# Reading a nanobody interface with translation initiation factor IF-1

The target is bacterial translation initiation factor IF-1: MAKEELIEMEGKVTNVLRNQCYRVELENGKEVHAYTSGKMRRFRIRIVLGDKVILEMSPYDLTKGRINYRVKN

The starting binder is this nanobody (VHH): QWQLVESGGGLVQAGGSLRLSCTASGFTFSTLFLGWYRQTAGNEREWVAFINARGATHYADSVEGRFTISRDNAKNTVYLQMNSLKPEDTAVYYCAAIELDERTGEATRYWGQGTPVTVSS

Structure prediction before any mutation:
């Protein structure tokens, strides 16, 4: 199966949920439900309220995203 | 050591255009995510535009259709073409580079010095 073209967007964590899920406000103002990638869990990257993150999103479902990076300022 | 140097700011009448440039050194430019932000006095920096390493772009609602971000990896430069400028676009514009650690999922954002843009009515 060919892989979909994915959209990367930056956002800010507005809520920390259970099971490594989060609500994230994107830079465009939209809020999405997000979960951490396997690599972030393997390297024990902790995501807390207020963190800046980069999400990978499908253009066919812009309400959900996968967090691939935590951005340090 | 790394550098981000913005240029192209200035004074322009409403309806006019400007092209901002940001040249990066001390990075592997082709792998950076790049963005433009702007800031008015007394406010937090506001995101304007973003371009990933593959060239995909995203824009704030307030500038979509008027601004275009692009990159030239051969010149280590990211651009912001600003058309149909309005007085509310007046701000100091900042280039940002995001260096990714693909192995760990850490990323670091670096800021340029800023270039002021004034749009007169």
């Amino acid at each position: 199966m060919a892989k979909e073209e994915l959209i990367e967007m930056e956002g800010k964590v507005t809520n920390v949920l259970r099971n490594q899920c989060y609500r994230v406000e994107l830079e465009n103002g939209k809020e999405v439900h997000a979960y951490t990638s396997g690599k972030m869990r393997r390297f024990r990257i902790r995501i807390v309220l207020g963190d800046k993150v980069i999400l990978e999103m499908s253009p066919y479902d812009l309400t959900k995203g996968r967090i691939n990076y935590r951005v340090k300022n | 050591q790394w550098q981000l140097v913005e240029s192209g700011g200035g004074l322009v009448q409403a309806g006019g255009s400007l092209r901002l440039s940001c040249t990066a050194s001390g990075f592997t430019f082709s792998t950076l995510f790049l963005g433009w932000y702007r800031q008015t006095a007394g406010n937090e920096r506001e995101w304007v535009a973003f371009i990933n390493a593959r060239g995909a772009t995203h824009y704030a609602d307030s500038v979509e259709g008027r601004f275009t971000i692009s990159r030239d990896n051969a010149k280590n430069t990211v651009y912001l073409q600003m058309n149909s400028l309005k007085p509310e676009d007046t701000a100091v514009y900042y280039c940002a580079a995001i260096e990714l650690d693909e192995r760990t999922g850490e990323a670091t954002r670096y800021w340029g010095q800023g270039t002021p843009v004034t749009v007169s009515s």

The site centers on the target's strands, where nonpolar I7, M9, I54 and V71 lie among E8, E10, Y69 and R70. Target K39, M40 and F43 contribute a helical patch, with I45 in the following loop. The binder meets the early strand with CDR2, the later strand and helix with CDR3, and the target's E27–N28 loop with its framework. Residues are numbered sequentially along each chain, not by an antibody scheme.

All structures and binding changes here are computed predictions, unconfirmed by experiment. Each trial is compared with the current lead, initially the starting design.

## The CDRs along the target's strands

What does H58F do in the binder's CDR2? It is predicted to be neutral, and H58 stays. Histidine rests against target I7 and M9 and hydrogen-bonds to the backbone of target E8. Phenylalanine keeps the packing without the bond, while binder E102 loses its salt bridge to target K39 and hydrogen bond to target Y69. A more hydrophobic ring may offset these losses.

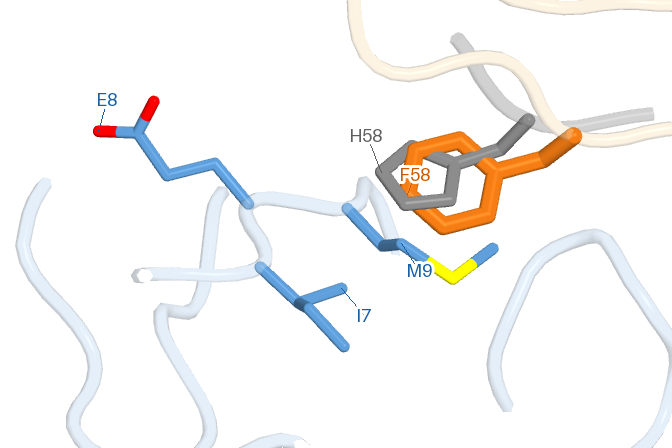
H58F is shown beside target I7, E8 and M9, with the old side chain gray, the new one orange and target residues blue. The close-ups each come from a single predicted structure, whose polar contacts are dashed; the description keeps to bonds found in a majority of the models.

How does A107W in CDR3 fare? The substitution is predicted to be deleterious and is dropped. Alanine lies against target V71 while its backbone hydrogen-bonds to the backbones of target R70 and K72. The variant cannot be placed reliably on the target, but such close backbone pairing plausibly leaves too little room for tryptophan.

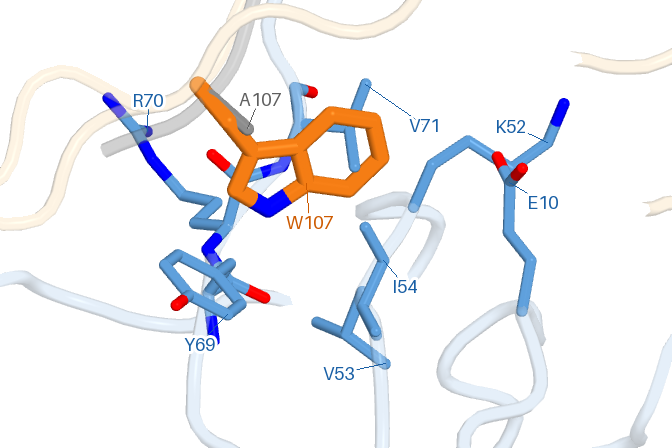
A107W is laid onto the earlier design's pose, near target residues including I54, Y69, R70 and V71.

What follows from F33N in CDR1? It is predicted to be neutral, leaving the current lead unchanged. Phenylalanine's packing against target E8 and I54 gives way to a hydrogen bond from asparagine to E8. Elsewhere, binder I98 leaves target I54, binder E102 loses its backbone hydrogen bond to target K39, and binder E106 gains contact with target K72. The gains and losses appear to balance.

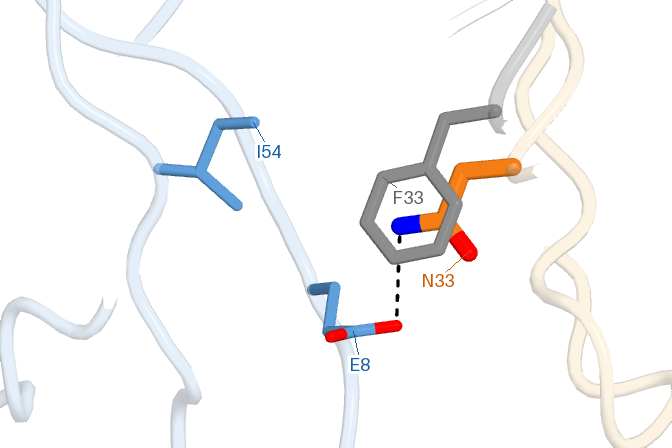
F33N is shown with target E8 and I54.

## CDR3 and its partners in CDR2

How does the binder respond to L100M in CDR3? The change is predicted to be neutral and is not kept. Both leucine and methionine lean on target Y69, suggesting that either medium-sized nonpolar side chain can cover this aromatic ring.

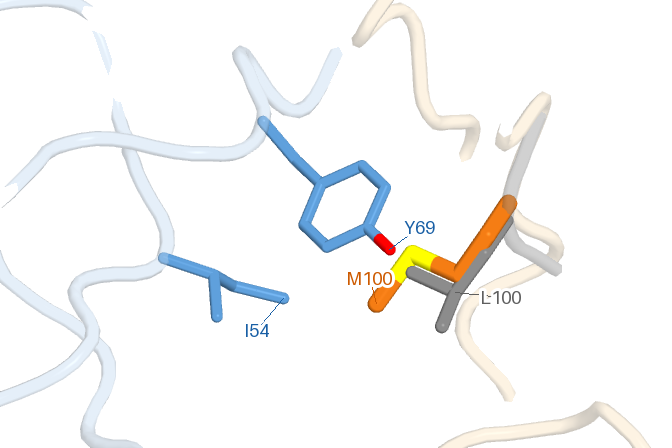
L100M is shown with target I54 and Y69.

What happens with G105W/R109Q, both in CDR3? The pair is predicted to be neutral, so neither is adopted. Tryptophan preserves glycine's backbone hydrogen bond with target R70 and adds packing against target K39, M40, F43 and Y69. Binder R109 forms a salt bridge with target E10 but sits near the like charge of target K52, whereas uncharged glutamine hydrogen-bonds to both.

Binder E106 also gains contact with target K72, but binder E102 loses its salt bridge and backbone hydrogen bond to target K39. Those losses may cancel the added packing, although the effects of the two substitutions cannot be separated.

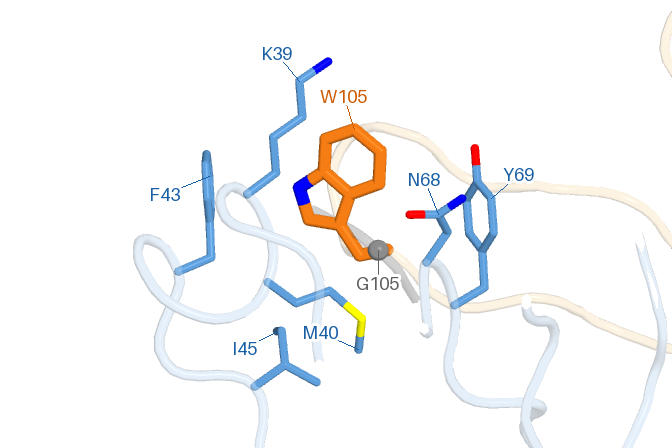
G105W is shown with target K39, M40, F43, I45, N68 and Y69.

What is the effect of L100R/R109L in the same loop? It is predicted to be deleterious, and the current lead stands. The pair removes the leucine that covers target Y69 and the arginine that pairs with target E10. No dependable bound model emerges. Putting a charge at a nonpolar contact could be costly, but either substitution may be responsible.

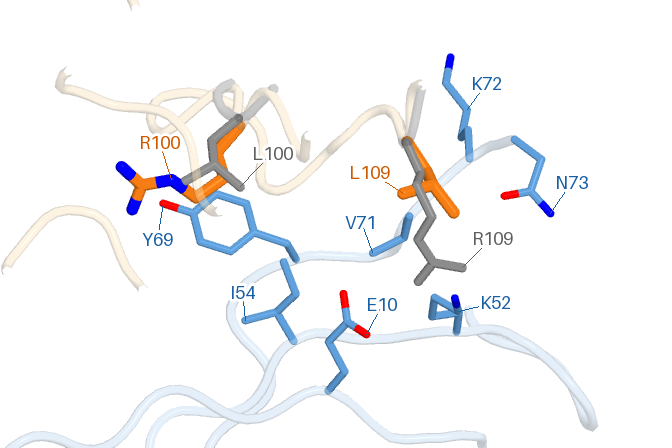
L100R/R109L is shown with target residues including E10, K52, I54, Y69 and V71.

Where does F50K/A107D, spanning CDR2 and CDR3, rank? It is predicted to be strongly deleterious and is set aside. In the current lead, F50 only grazes target E8, and A107 sits against target V71. The variant's placement is uncertain, so its contacts are unknown. Burying aspartate beside paired backbones could be unfavorable, which would fit A107W in suggesting a need for a small, nonpolar residue. The lysine may contribute too.

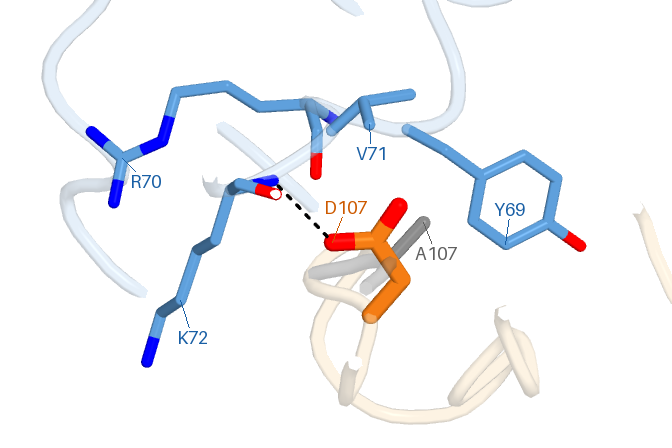
A107D is shown with target Y69, R70, V71 and K72.

What comes of H58T/R109T, again in CDR2 and CDR3? The pair is predicted to be beneficial, and this variant becomes the current lead. Binder T58 retains the packing against target I7 and M9 without histidine's hydrogen bond. Binder T109 only brushes target E10 and V71, giving up the E10 salt bridge but also removing a positive charge near target K52.

Binder E106 gains contact with target K72, while binder I98 leaves target I54 and binder E102 loses its backbone bond to target K39. Relief of repulsion might help, yet R109Q and R109L also remove that charge in pairs with no predicted gain. Neither threonine can be credited alone.

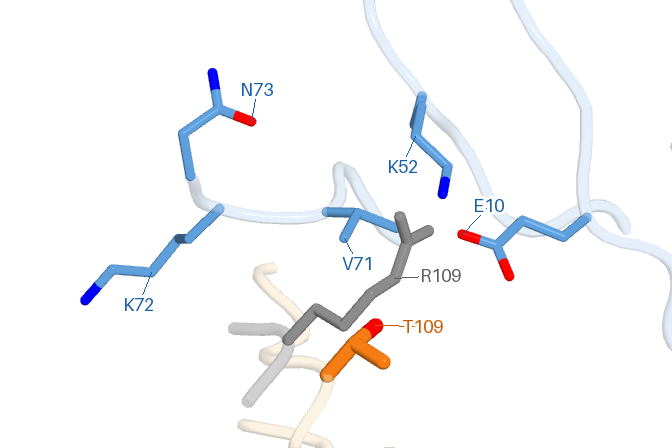
R109T is shown with target E10, K52, V71, K72 and N73.

## Polar side chains in CDR2 and CDR3

What does R54L do in CDR2? It is predicted to be deleterious, so arginine stays. R54 hydrogen-bonds to the backbone of target L6 and forms a salt bridge with target E8. Leucine's side chain can do neither and finds no lasting contact. Binder N52 gains packing against target E8, apparently too little to replace a long, positive side chain beside this acidic stretch.

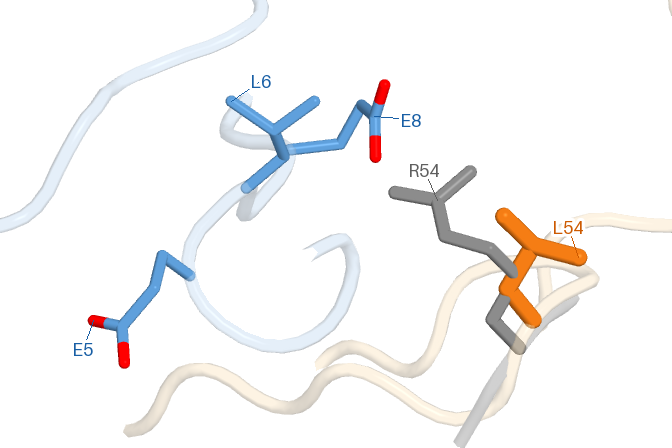
R54L is shown with target E5, L6 and E8.

How does E102I in CDR3 compare with the current lead? It is predicted to be deleterious and is not retained. Glutamate forms a salt bridge with target K39 and both touches and hydrogen-bonds to target Y69. Isoleucine keeps the Y69 packing and makes a backbone hydrogen bond to K39, but loses the side chain's polar interactions. The carboxylate therefore seems to supply something that packing cannot.

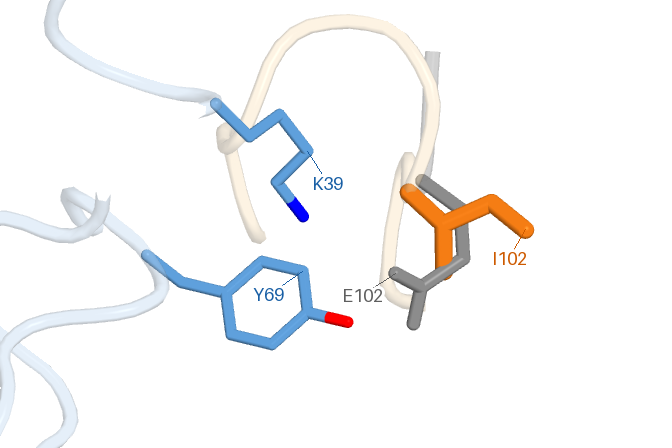
E102I is shown with target K39 and Y69.

What results from N52M/G105S, in CDR2 and CDR3? The combination is predicted to be strongly deleterious and is discarded. Binder N52 hydrogen-bonds to target E8 and the backbone of target L6, while G105 pairs with the backbone of target R70. The variant yields no trustworthy bound arrangement. Methionine cannot reproduce the amide's bonds, whereas serine could in principle keep a backbone bond. That makes N52M a reasonable suspect, though no trial isolates it.

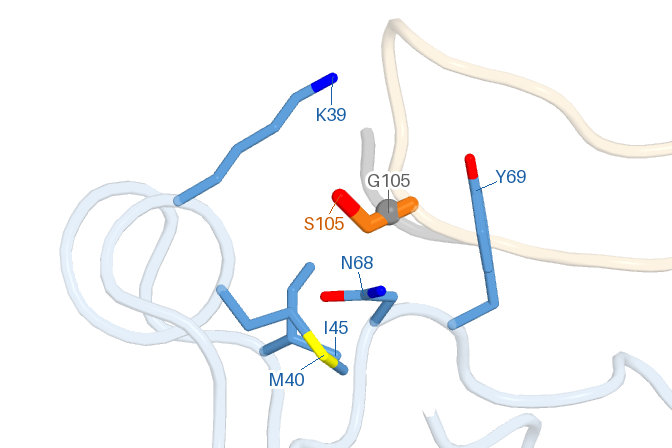
G105S is shown with target K39, M40, I45, N68 and Y69.

What about D101A in CDR3? The substitution is predicted to be deleterious, and D101 remains. Aspartate and alanine each make only glancing contact with target Y69, and binder A107 even gains packing against that tyrosine. The contacts do not explain this result.

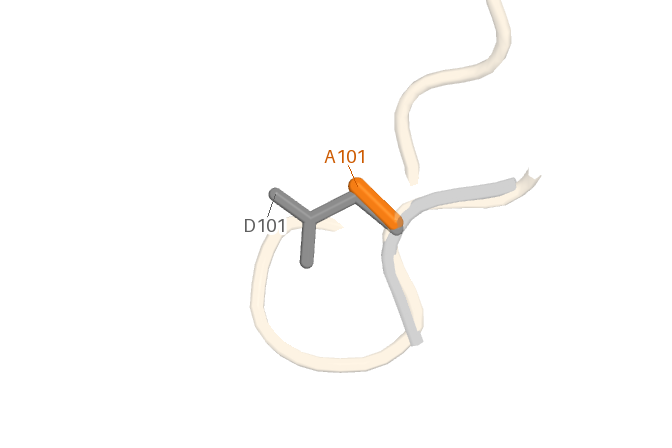
D101A is shown, with no target residue close enough to be drawn.

How does E102D/E106D in CDR3 turn out? It is predicted to be deleterious, so both glutamates are kept. Binder D106 preserves the salt bridge with target R70 and the packing against target K72. Binder D102 still touches and hydrogen-bonds to target Y69 but loses the salt bridge to target K39. Since aspartate is one carbon shorter, reach may matter as well as charge. This agrees with E102I, although a cost from E106D cannot be excluded.

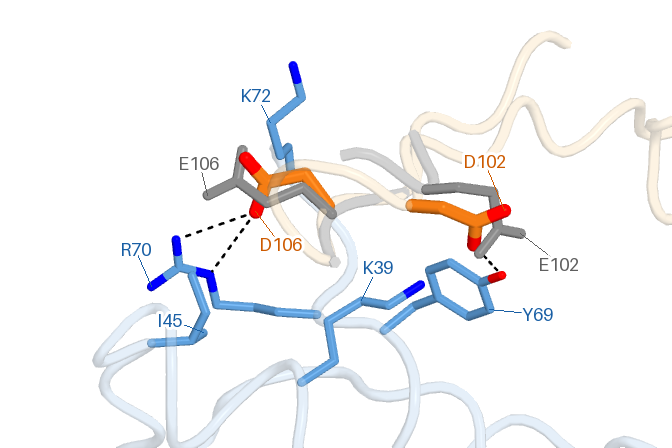
E102D/E106D is shown with target K39, I45, Y69, R70 and K72.

## The strand surface and the helical patch

What is the outcome of F33L in CDR1? It is predicted to be beneficial and joins the current lead. Leucine contacts target E8 and I54 just as phenylalanine does, while binder framework residue Y37 loses its hydrogen bond to target E10. No new contact accounts for the gain. Leucine may simply fit more comfortably than the ring while preserving the nonpolar packing that asparagine lacks.

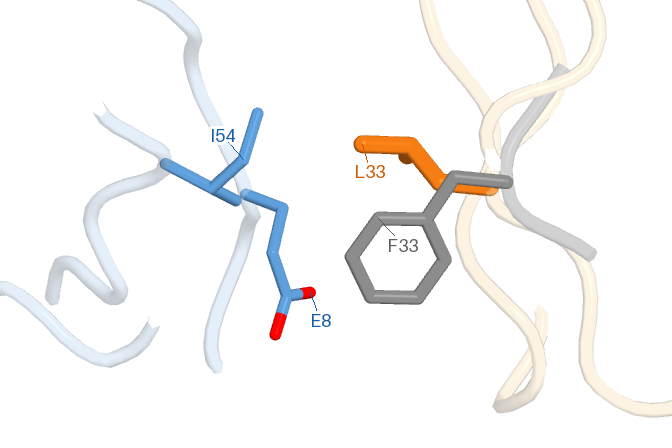
F33L is shown with target E8 and I54.

What does G105L do in CDR3? It is predicted to be beneficial and is carried forward. The backbone hydrogen bond with target R70 persists, and leucine now nestles against target K39, M40, F43 and I45. Binder E102 regains its backbone bond to target K39, and binder N52 gains packing against target E8.

Leucine probably helps by covering a largely hydrophobic patch that glycine cannot reach. Tryptophan reaches much of it in G105W/R109Q, but that variant loses the salt bridge between binder E102 and target K39, which survives here.

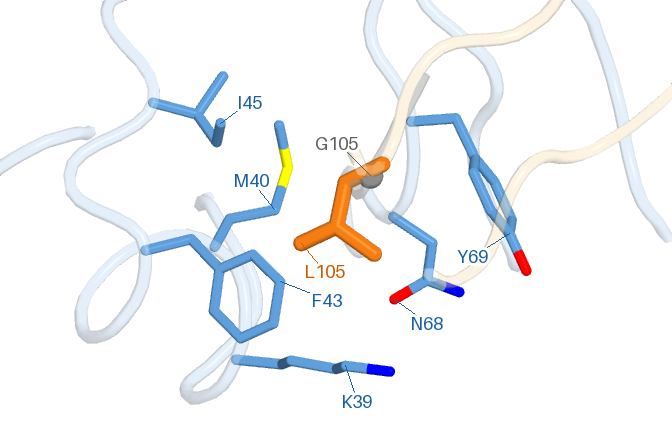
G105L is shown with target K39, M40, F43, I45, N68 and Y69.

How does L33N/T58D, in CDR1 and CDR2, fare? The pair is predicted to be strongly deleterious and is rejected. Asparagine trades packing against target E8 and I54 for a hydrogen bond to E8. Aspartate keeps contact with target I7 but loses target M9. Nearby, binder F50 shifts from target M9 and E10 to E8, binder N52 loses its packing on that glutamate, and binder R54 and A56 pick up contacts with target E5.

Lost nonpolar coverage and an added negative charge near an acidic strand are plausible causes. F33N is predicted to be neutral, but leucine outranks phenylalanine, so T58D cannot take all the blame.

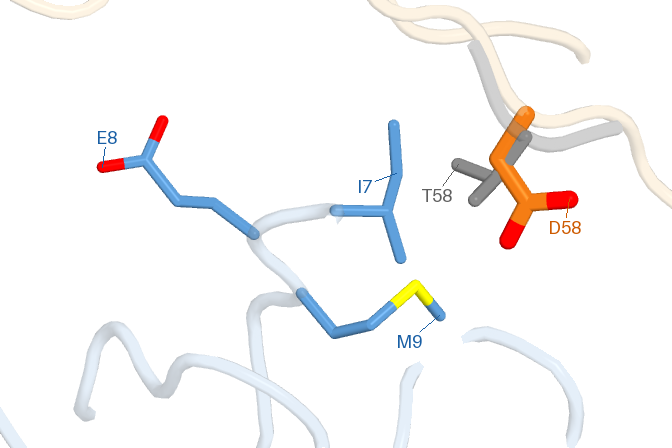
T58D is shown with target I7, E8 and M9.

## The whole interface

The best design carries F33L/H58T/G105L/R109T. Its interface is modelled with confidence, and it is predicted to bind far better than the start.

Its sequence is: QWQLVESGGGLVQAGGSLRLSCTASGFTFSTLLLGWYRQTAGNEREWVAFINARGATTYADSVEGRFTISRDNAKNTVYLQMNSLKPEDTAVYYCAAIELDERTLEATTYWGQGTPVTVSS

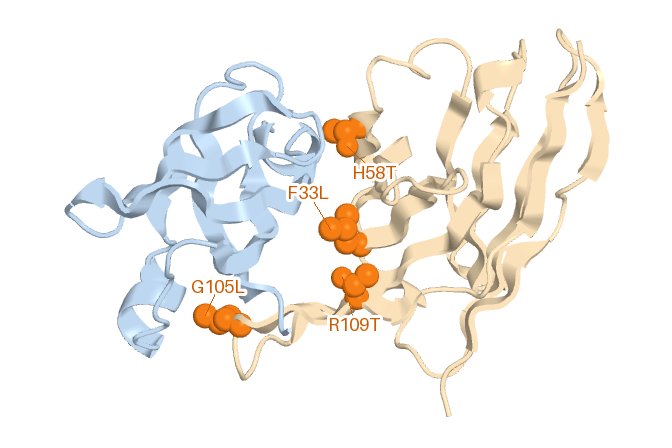
The final complex shows the target in pale blue and the binder in pale orange, with side chains that differ from the start as orange spheres.

Against IF-1, the predictions favor a CDR3 whose backbone pairs with target R70 and K72 through binder positions 105 and 107. They favor leucine at 105 to cover the helical patch and small alanine at 107 against target V71. Binder position 100 accepts leucine or methionine against target Y69. Glutamate at binder 102 reaches target K39 and Y69, binder E106 pairs with target R70, and D101 is preferred to alanine for reasons the contacts leave open.

Across the strands, the predictions favor leucine at binder 33 against target E8 and I54, and threonine at 58 against target I7 and M9, the latter tested only together with T109. Binder N52 and R54 supply polar contacts, with R54 bonding to the backbones of target K3 and L6 and pairing with target E56 in the final model. The binder's aromatic Y37, W47 and F50 together cover target M9, E10, E27 and N28.

The predictions argue against bulk at binder 107 and against removing the charges at 54, 101 or 102. From paired substitutions, and so with less certainty, they also disfavor shortening the glutamates at 102 and 106, replacing N52 with a nonpolar residue, and introducing charges at the packing positions 50, 58, 100 and 107.